# Minibinder substitutions against a Fibrobacter Panacea domain protein

The target was the antitoxin SocA-like Panacea domain-containing protein from unclassified Fibrobacter.

Target sequence: MSFDINKLIGFAAYVMRVMGSDSLQYIMLIKLMYLSDRKFLDLYDETISNDSFVSMDQGPVLSRLLNLIHGECAPNLQDAWDKCFATTGYNINVASENTLVNERMLSRAEMKVIESVVEEFGKRDVWDLINNYMHALPEWKNPHGSSIPIRLEDMMKALKKDESEIKAVIESNEERRHEEELLKKALA

Starting binder sequence: MIDFDALSDAELLAELARYGKPAAKQLTAAQRVRAKEIIHRDPDPTPEEEEMYDRIAEMLQEVRAQ

Folding the sequences together gives this model.
Amino acid sequence: MSFDINKLIGFAAYVMRVMGSDSLQYIMLIKLMYLSDRKFLDLYDETISNDSFVSMDQGPVLSRLLNLIHGECAPNLQDAWDKCFATTGYNINVASENTLVNERMLSRAEMKVIESVVEEFGKRDVWDLINNYMHALPEWKNPHGSSIPIRLEDMMKALKKDESEIKAVIESNEERRHEEELLKKALA
Amino acid sequence: MIDFDALSDAELLAELARYGKPAAKQLTAAQRVRAKEIIHRDPDPTPEEEEMYDRIAEMLQEVRAQ
């Protein structure tokens, strides 16, 4: 369960498709993707993106996503992103290569969560969403112009998961990572 | 008392679908994580399976909240 640029592209593309637009304020895209990751974590104990999360002045963000939008990510990731999207001013635009292949990397459960998040939040004014919802999230800490990591445990606590649930999720992820390492050694 | 760790993935889902909240309340946190993983990772559920998975996910969320 590691970060995959092609899945992130599919996630972003699907959000924009459900929004019904080839162009979106990129800060709204970031918030809808954060809220989708958060809701999926609540329901299924995993995030969709497997990105890193940070508190910034305008609320939580996906760290690699923000870097990709600004053209500041590692070249192999940035090249894949730029085939599908372009940032102009405050807007992220579909530059369109075929994103349907990437969208099919999403499970049905992931798609349903994205749809529900867009239904609940997608028509809100983005600055109202930031000031009156995102800043109220318990995992967000005002970084005063910097950035503060949001750990998965912090998100789970904000979702009111107890210590045994948090421990079970972390142990499941560690067991899977260990199994992936053993498989790599067997195939090497 | 059922040994949920001994059930296959299909048997675990069948137990939750058949007995509902009483079965879900008996799961440990780790067993709930396993159940959630099974349902959300199915790459190609039938429409009937999707409906069952939605009921199970909702039920697991409800018993956690209690």
């Amino acid at each position: 369960m590691s970060f995959d640029i092609n899945k992130l592209i599919g996630f972003a593309a699907y959000v924009m498709r459900v929004m019904g637009s080839d162009s979106l304020q990129y800060i709204m895209l970031i918030k809808l993707m954060y809220l989708s990751d958060r809701k999926f974590l609540d329901l299924y104990d995993e995030t969709i993106s497997n990105d890193s999360f940070v508190s910034m002045d305008q609320g939580p963000v996906l760290s690699r996503l923000l870097n990709l939008i600004h053209g500041e990510c590692a070249p192999n990731l940035q090249d894949a992103w730029d085939k599908c999207f372009a940032t102009t001013g405050y807007n992220i635009n579909v530059a369109s290569e075929n994103t349907l292949v990437n969208e099919r990397m999403l499970s049905r459960a992931e798609m349903k969560v994205i749809e529900s998040v867009v239904e609940e939040f997608g028509k809100r004014d983005v600055w109202d969403l930031i000031n009156n919802y995102m800043h109220a999230l318990p995992e967000w800490k005002n970084p005063h112009g910097s950035s503060i990591p949001i750990r998965l445990e912090d998100m789970m606590k904000a979702l009111k998961k107890d210590e045994s649930e948090i421990k079970a999720v972390i142990e499941s992820n560690e067991e899977r990572r260990h199994e992936e390492e053993l498989l790599k050694k067997a195939l090497a | 008392m059922i040994d949920f760790d001994a059930l296959s993935d299909a048997e675990l889902l069948a137990e939750l679908a058949r007995y509902g909240k009483p079965a879900a309340k008996q799961l440990t946190a780790a067993q709930r994580v396993r159940a959630k993983e099974i349902i959300h990772r199915d790459p190609d559920p039938t429409p009937e399976e999707e409906e069952m998975y939605d009921r199970i996910a909702e039920m697991l969320q409800e018993v956690r909240a209690q």

Every structure and binding outcome here was computed, and none was measured in an experiment.

## Round 1: H40->Y + R64->Y

According to the prediction, the H40->Y + R64->Y variant bound far worse than the parent sequence, here the starting binder. On binder helix 3, H40 had rested against target F40 and Y44, with a hydrogen bond to E46 and a backbone hydrogen bond to S107. On helix 4, R64 had formed salt bridges with target D42 and E165 and a hydrogen bond to the L159 backbone. The variant could not be placed reliably on the target. Added bulk at 40 or lost charge at 64 might have been responsible.

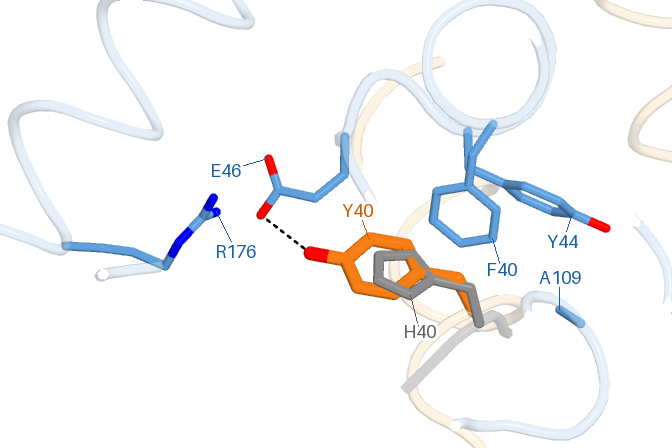
Binder H40->Y near target F40, Y44 and E46, with the old side chain in gray, the new one in orange and target residues in blue. Dashes in these pictures mark polar contacts in a single prediction; the discussion ignores those that don't recur across predictions.

## Round 2: V33->T + A57->W

With V33->T + A57->W included, the binder was expected to underperform the parent sequence by a wide margin. V33, on helix 3, had lain against target A168 and V169, and A57, on helix 4, against target Y44. No dependable binding mode emerged. Threonine brought a hydroxyl to a nonpolar patch and tryptophan needed much more room than alanine, so either could have done the damage.

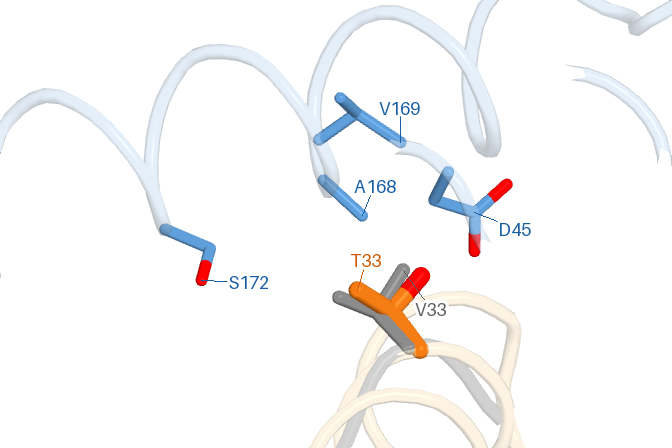
Binder V33->T, with the variant laid onto the earlier design's pose, near target D45, A168, V169 and S172.

## Round 3: V33->F + Q61->M

The predicted effect of V33->F + Q61->M on binding was negative. Binder Q61, on helix 4, had hydrogen-bonded to target D42 and touched L43. Methionine could not supply that bond, and phenylalanine may have been too large for the space valine filled beside target A168 and V169. The modelled complex was too uncertain to check either idea.

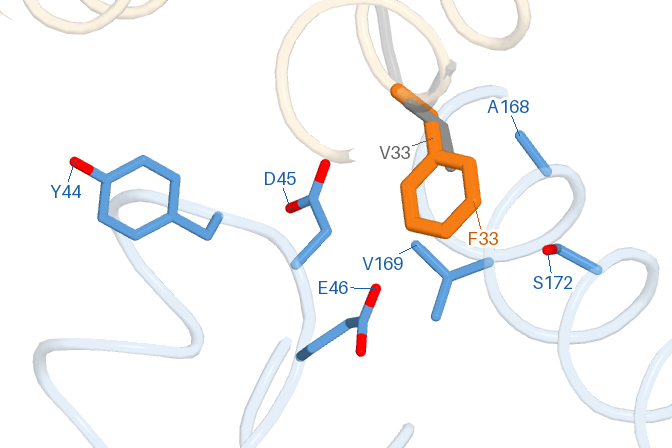
Binder V33->F near target Y44, D45, A168 and V169.

## Round 4: Q61->D

Q61->D was evaluated, and this binder was predicted to bind more weakly than the parent sequence. Its position on the target was unresolved. Aspartate replaced a hydrogen-bond donor with a shorter, negatively charged group, which would probably be repelled by target D42 and cover less of L43.

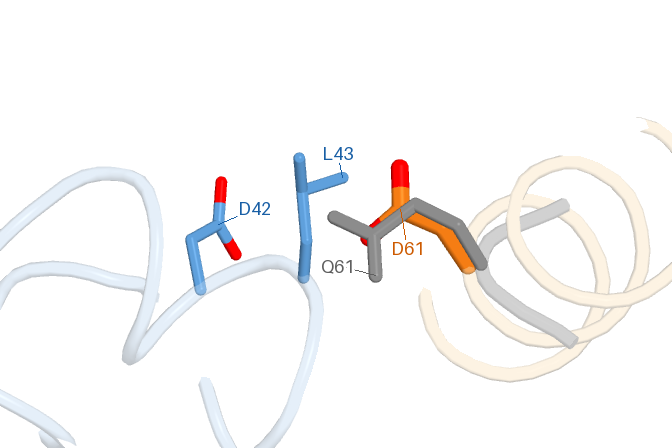
Binder Q61->D beside target D42 and L43.

## Round 5: H40->A

In the prediction, the H40->A variant bound about as well as the parent sequence. Alanine still touched target F40 and Y44 and kept the backbone hydrogen bond to S107, but gave up the bond to E46. Elsewhere, binder R32 lost its salt bridge with target E165, and binder K36 left target L43. The histidine ring therefore seemed dispensable, although with no gain the substitution was not adopted in this round.

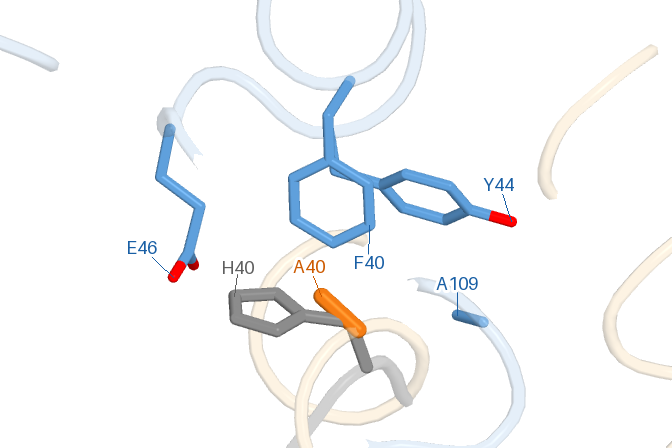
Binder H40->A near target F40, Y44, E46 and A109.

## Round 6: E37->D + E50->L

Carrying E37->D + E50->L, the binder was expected to fall short of the parent sequence, and it had no trustworthy modelled placement. On helix 3, E37 had paired with target R176 while sitting close to the like-charged E46. Aspartate kept that negative charge but shortened its reach. On helix 4, E50 had formed salt bridges with target R108 and K112, which leucine could not do. The two effects could not be separated.

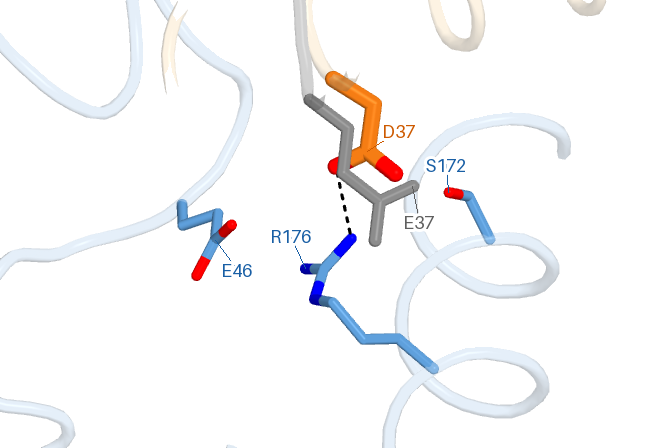
Binder E37->D near target E46, S172 and R176.

## Round 7: H40->Y

The computed effect of H40->Y alone on binding was strongly negative. As in round 1, no reliable complex was obtained, so this substitution was enough for a large loss without any change at binder R64. Since alanine had been tolerated, losing histidine was an unlikely cause. More plausibly, the larger ring did not fit beside target F40 and Y44.

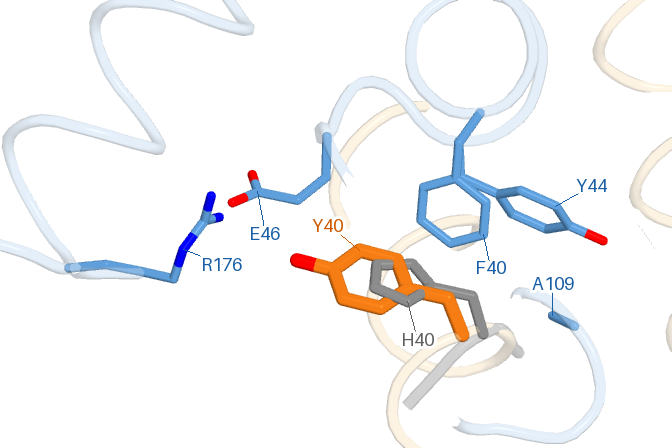
Binder H40->Y near target F40, Y44, E46, A109 and R176.

## Round 8: A30->L + R64->N

On evaluation, the A30->L + R64->N binder was predicted to bind about as strongly as the parent sequence. On helix 3, A30 had only grazed target A168, whereas leucine settled against it. N64 hydrogen-bonded to target E165, but lost arginine's salt bridges and its bond to the L159 backbone. It also removed a positive charge from beside target K161.

Binder K36 gained a salt bridge with target E165 and left L43, while binder A29 and R32 lost their contacts with E165. Gains and losses may have cancelled, and neither substitution was kept.

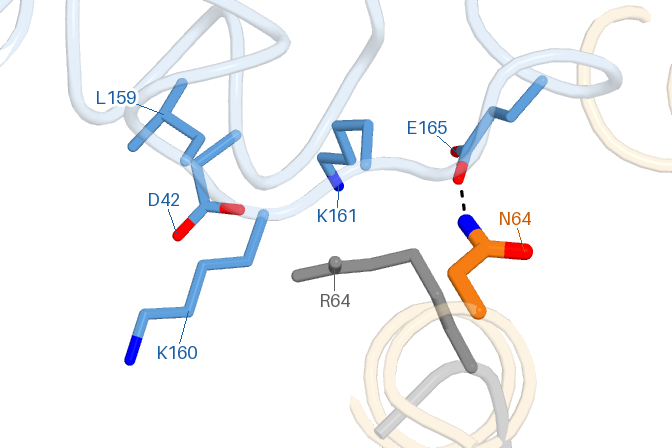
Binder R64->N near target D42, L159, K161 and E165.

## Round 9: I39->M

The prediction had the I39->M variant binding worse than the parent sequence. Binder I39, on helix 3, had leaned on target Y44. Methionine is also hydrophobic, but longer and more flexible, and may have supported the ring less well than a branched side chain. The variant's docking was too doubtful to confirm this.

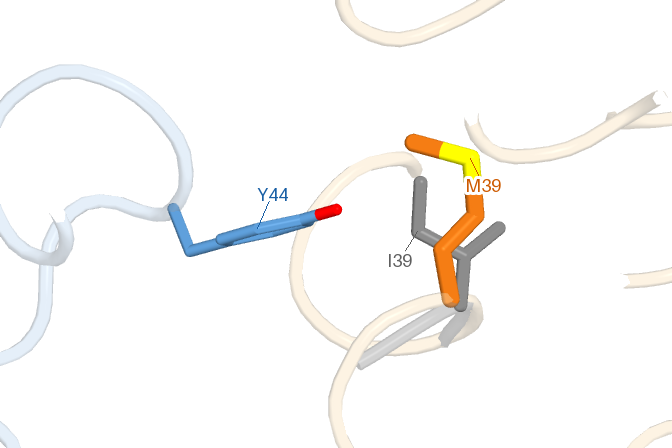
Binder I39->M beside target Y44.

## Round 10: R64->L

With R64->L in place, the binder was expected to underperform the parent sequence. No clear bound arrangement was found. Leucine offered neither charge nor side-chain hydrogen bonds to target D42, E165 or the L159 backbone. Asparagine had been tolerated, though only alongside A30->L, which suggested that this site needed a polar donor more than a positive charge as such.

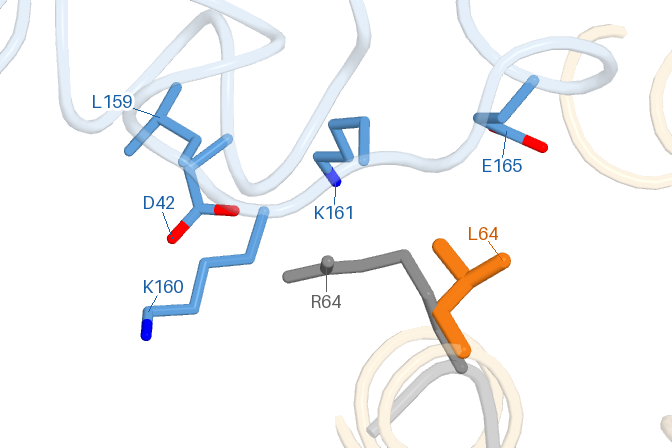
Binder R64->L near target D42, L159, K161 and E165.

## Round 11: H40->A + A57->T

The predicted effect of H40->A + A57->T on binding was strongly positive. Binder A40 made the same contacts as in round 5. T57 kept alanine's contact with target Y44 and also reached L43. Binder A29 and R32 lost touch with target E165, and binder K36 with L43.

Because H40->A alone had been neutral, the gain pointed to threonine or to the combination, as A57->T was never tried alone. A small branched side chain plausibly filled the space beside target L43 and Y44 without crowding it. Both substitutions entered the parent sequence.

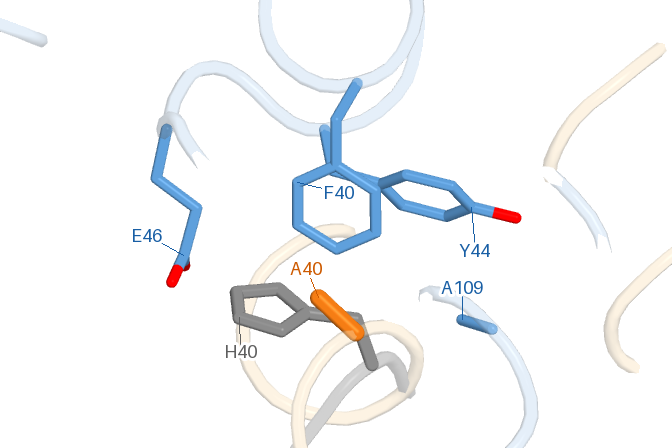
Binder H40->A near target F40, Y44, E46 and A109.

## Round 12: P45->L

P45->L was evaluated next, and this binder was predicted to bind much more weakly than the new parent sequence. Binder P45, in the loop between helices 3 and 4, had rested on target R108. Leucine did too, but binder T57 lost its contact with target L43. Proline restricts the backbone, so it may have held the loop in a shape that positioned helix 4. The local contact alone did not explain the drop.

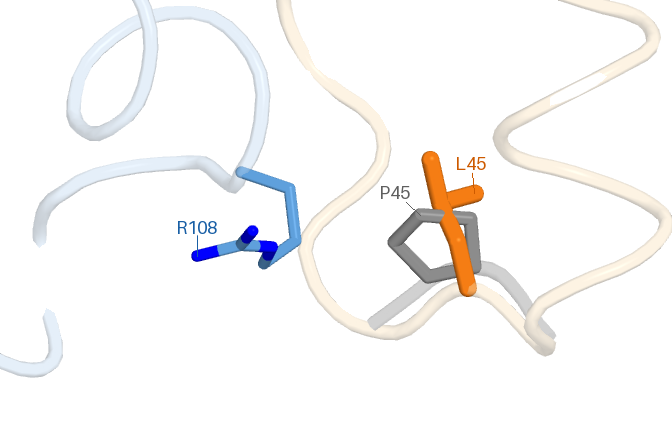
Binder P45->L beside target R108.

## Round 13: A40->K

According to the prediction, the A40->K variant bound far worse than the parent sequence. Lysine still touched target F40 and Y44, and added a salt bridge with E46 and a hydrogen bond to the Y44 backbone. However, the backbone bond to target S107 disappeared, and the new charge lay near target R176. Binder K36 regained target L43, but binder T57 lost target Y44 and binder R41 lost target M1.

As with tyrosine, a side chain reaching farther than histidine seemed to disturb the fit, and a new salt bridge did not compensate.

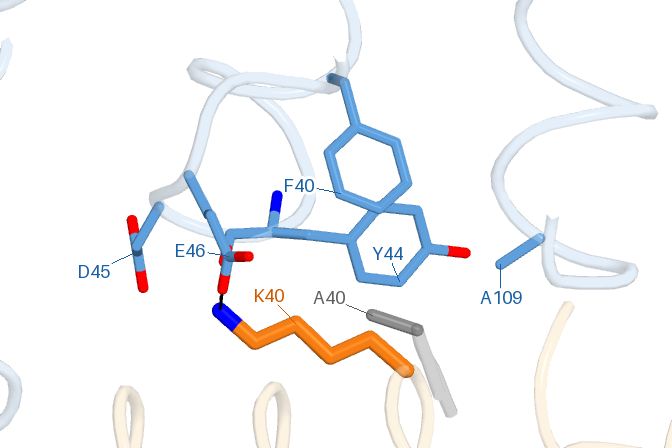
Binder A40->K near target F40, Y44, D45 and E46.

## Round 14: E37->H

With E37->H included, the binder was expected to outbind the parent sequence by a wide margin. Glutamate had formed a salt bridge with target R176 at the price of sitting near E46. Histidine gave up that bridge, lay against E46 and hydrogen-bonded to the backbone of target Y44 and D45. Relief of charge repulsion, together with these bonds, probably explained the gain.

Other contacts shifted too. Binder A29 met target S164, V33 traded target A168 for D45, R64 packed against target K161 instead of E165, and R41 left target M1. H37 was carried forward.

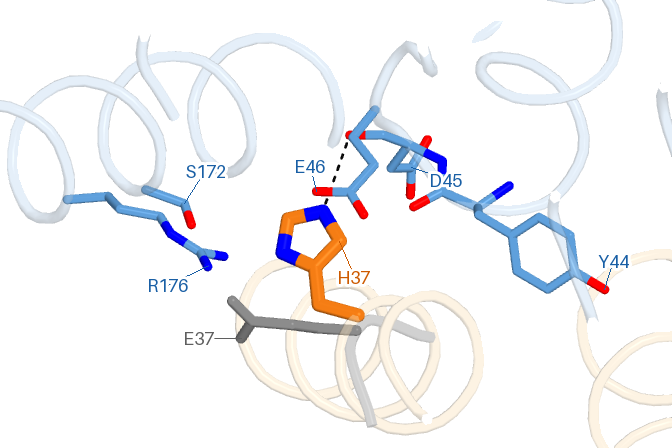
Binder E37->H near target Y44, D45, E46 and R176.

## Round 15: F4->Y

The computed effect of F4->Y on binding was positive. This position lay in a loop near the binder's N terminus, and neither residue made a lasting contact with the target, so the interface contacts did not explain the result. The added hydroxyl may have acted through the binder's own fold. The substitution was kept.

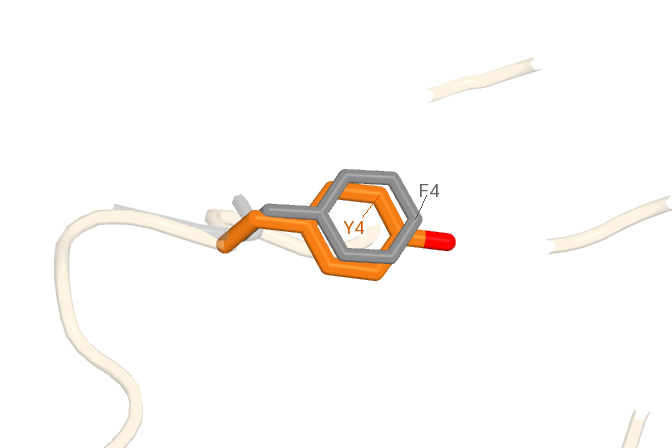
Binder F4->Y, with no target residue close enough to be drawn.

## The resulting design

The best design carried F4->Y + E37->H + H40->A + A57->T. It had a confidently modelled interface and was predicted to bind far better than the starting binder.

Final binder sequence: MIDYDALSDAELLAELARYGKPAAKQLTAAQRVRAKHIIARDPDPTPEEEEMYDRITEMLQEVRAQ

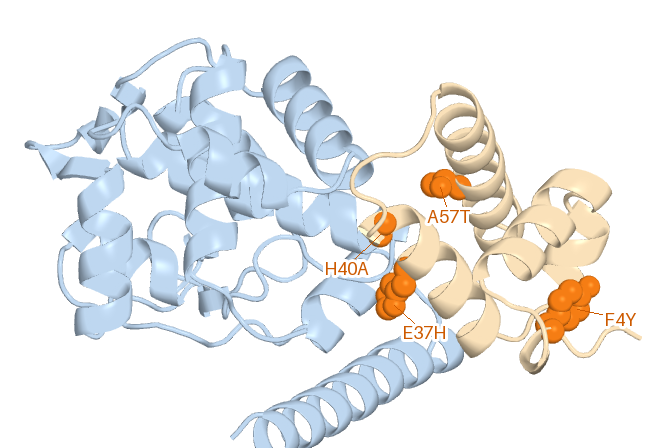
The whole final complex, with the target in pale blue, the binder in pale orange and the side chains that differ from the start as orange spheres.

## What the target wanted from a binder

The predictions favored compact side chains around target F40, L43 and Y44: isoleucine at binder position 39, alanine at 40 and threonine at 57, the last two adopted together. Valine at 33 stayed against target V169, though its replacements were tested only in pairs.

Near the target's acidic residues, the models favored hydrogen-bond donors or positive charge. Binder H37 bonded to the target backbone at Y44 and D45, while binder K36 paired with target D45 and E165, R41 with E46, and R64 with D42. Glutamine was preferred to aspartate at binder position 61. Opposite the target's basic R108 and K112, the design retained acidic E50 and D54, with P45 in the adjoining binder loop. Away from the interface, tyrosine was favored at binder position 4 for unclear reasons.

The predictions argued against tyrosine or lysine at binder position 40, methionine at 39, leucine at 45 or 64, and acidic side chains at 37 or 61, next to target E46 and D42. They did not reliably reward extra salt bridges: lysine at 40 gained one and fared far worse, while histidine at 37 gave one up and fared far better.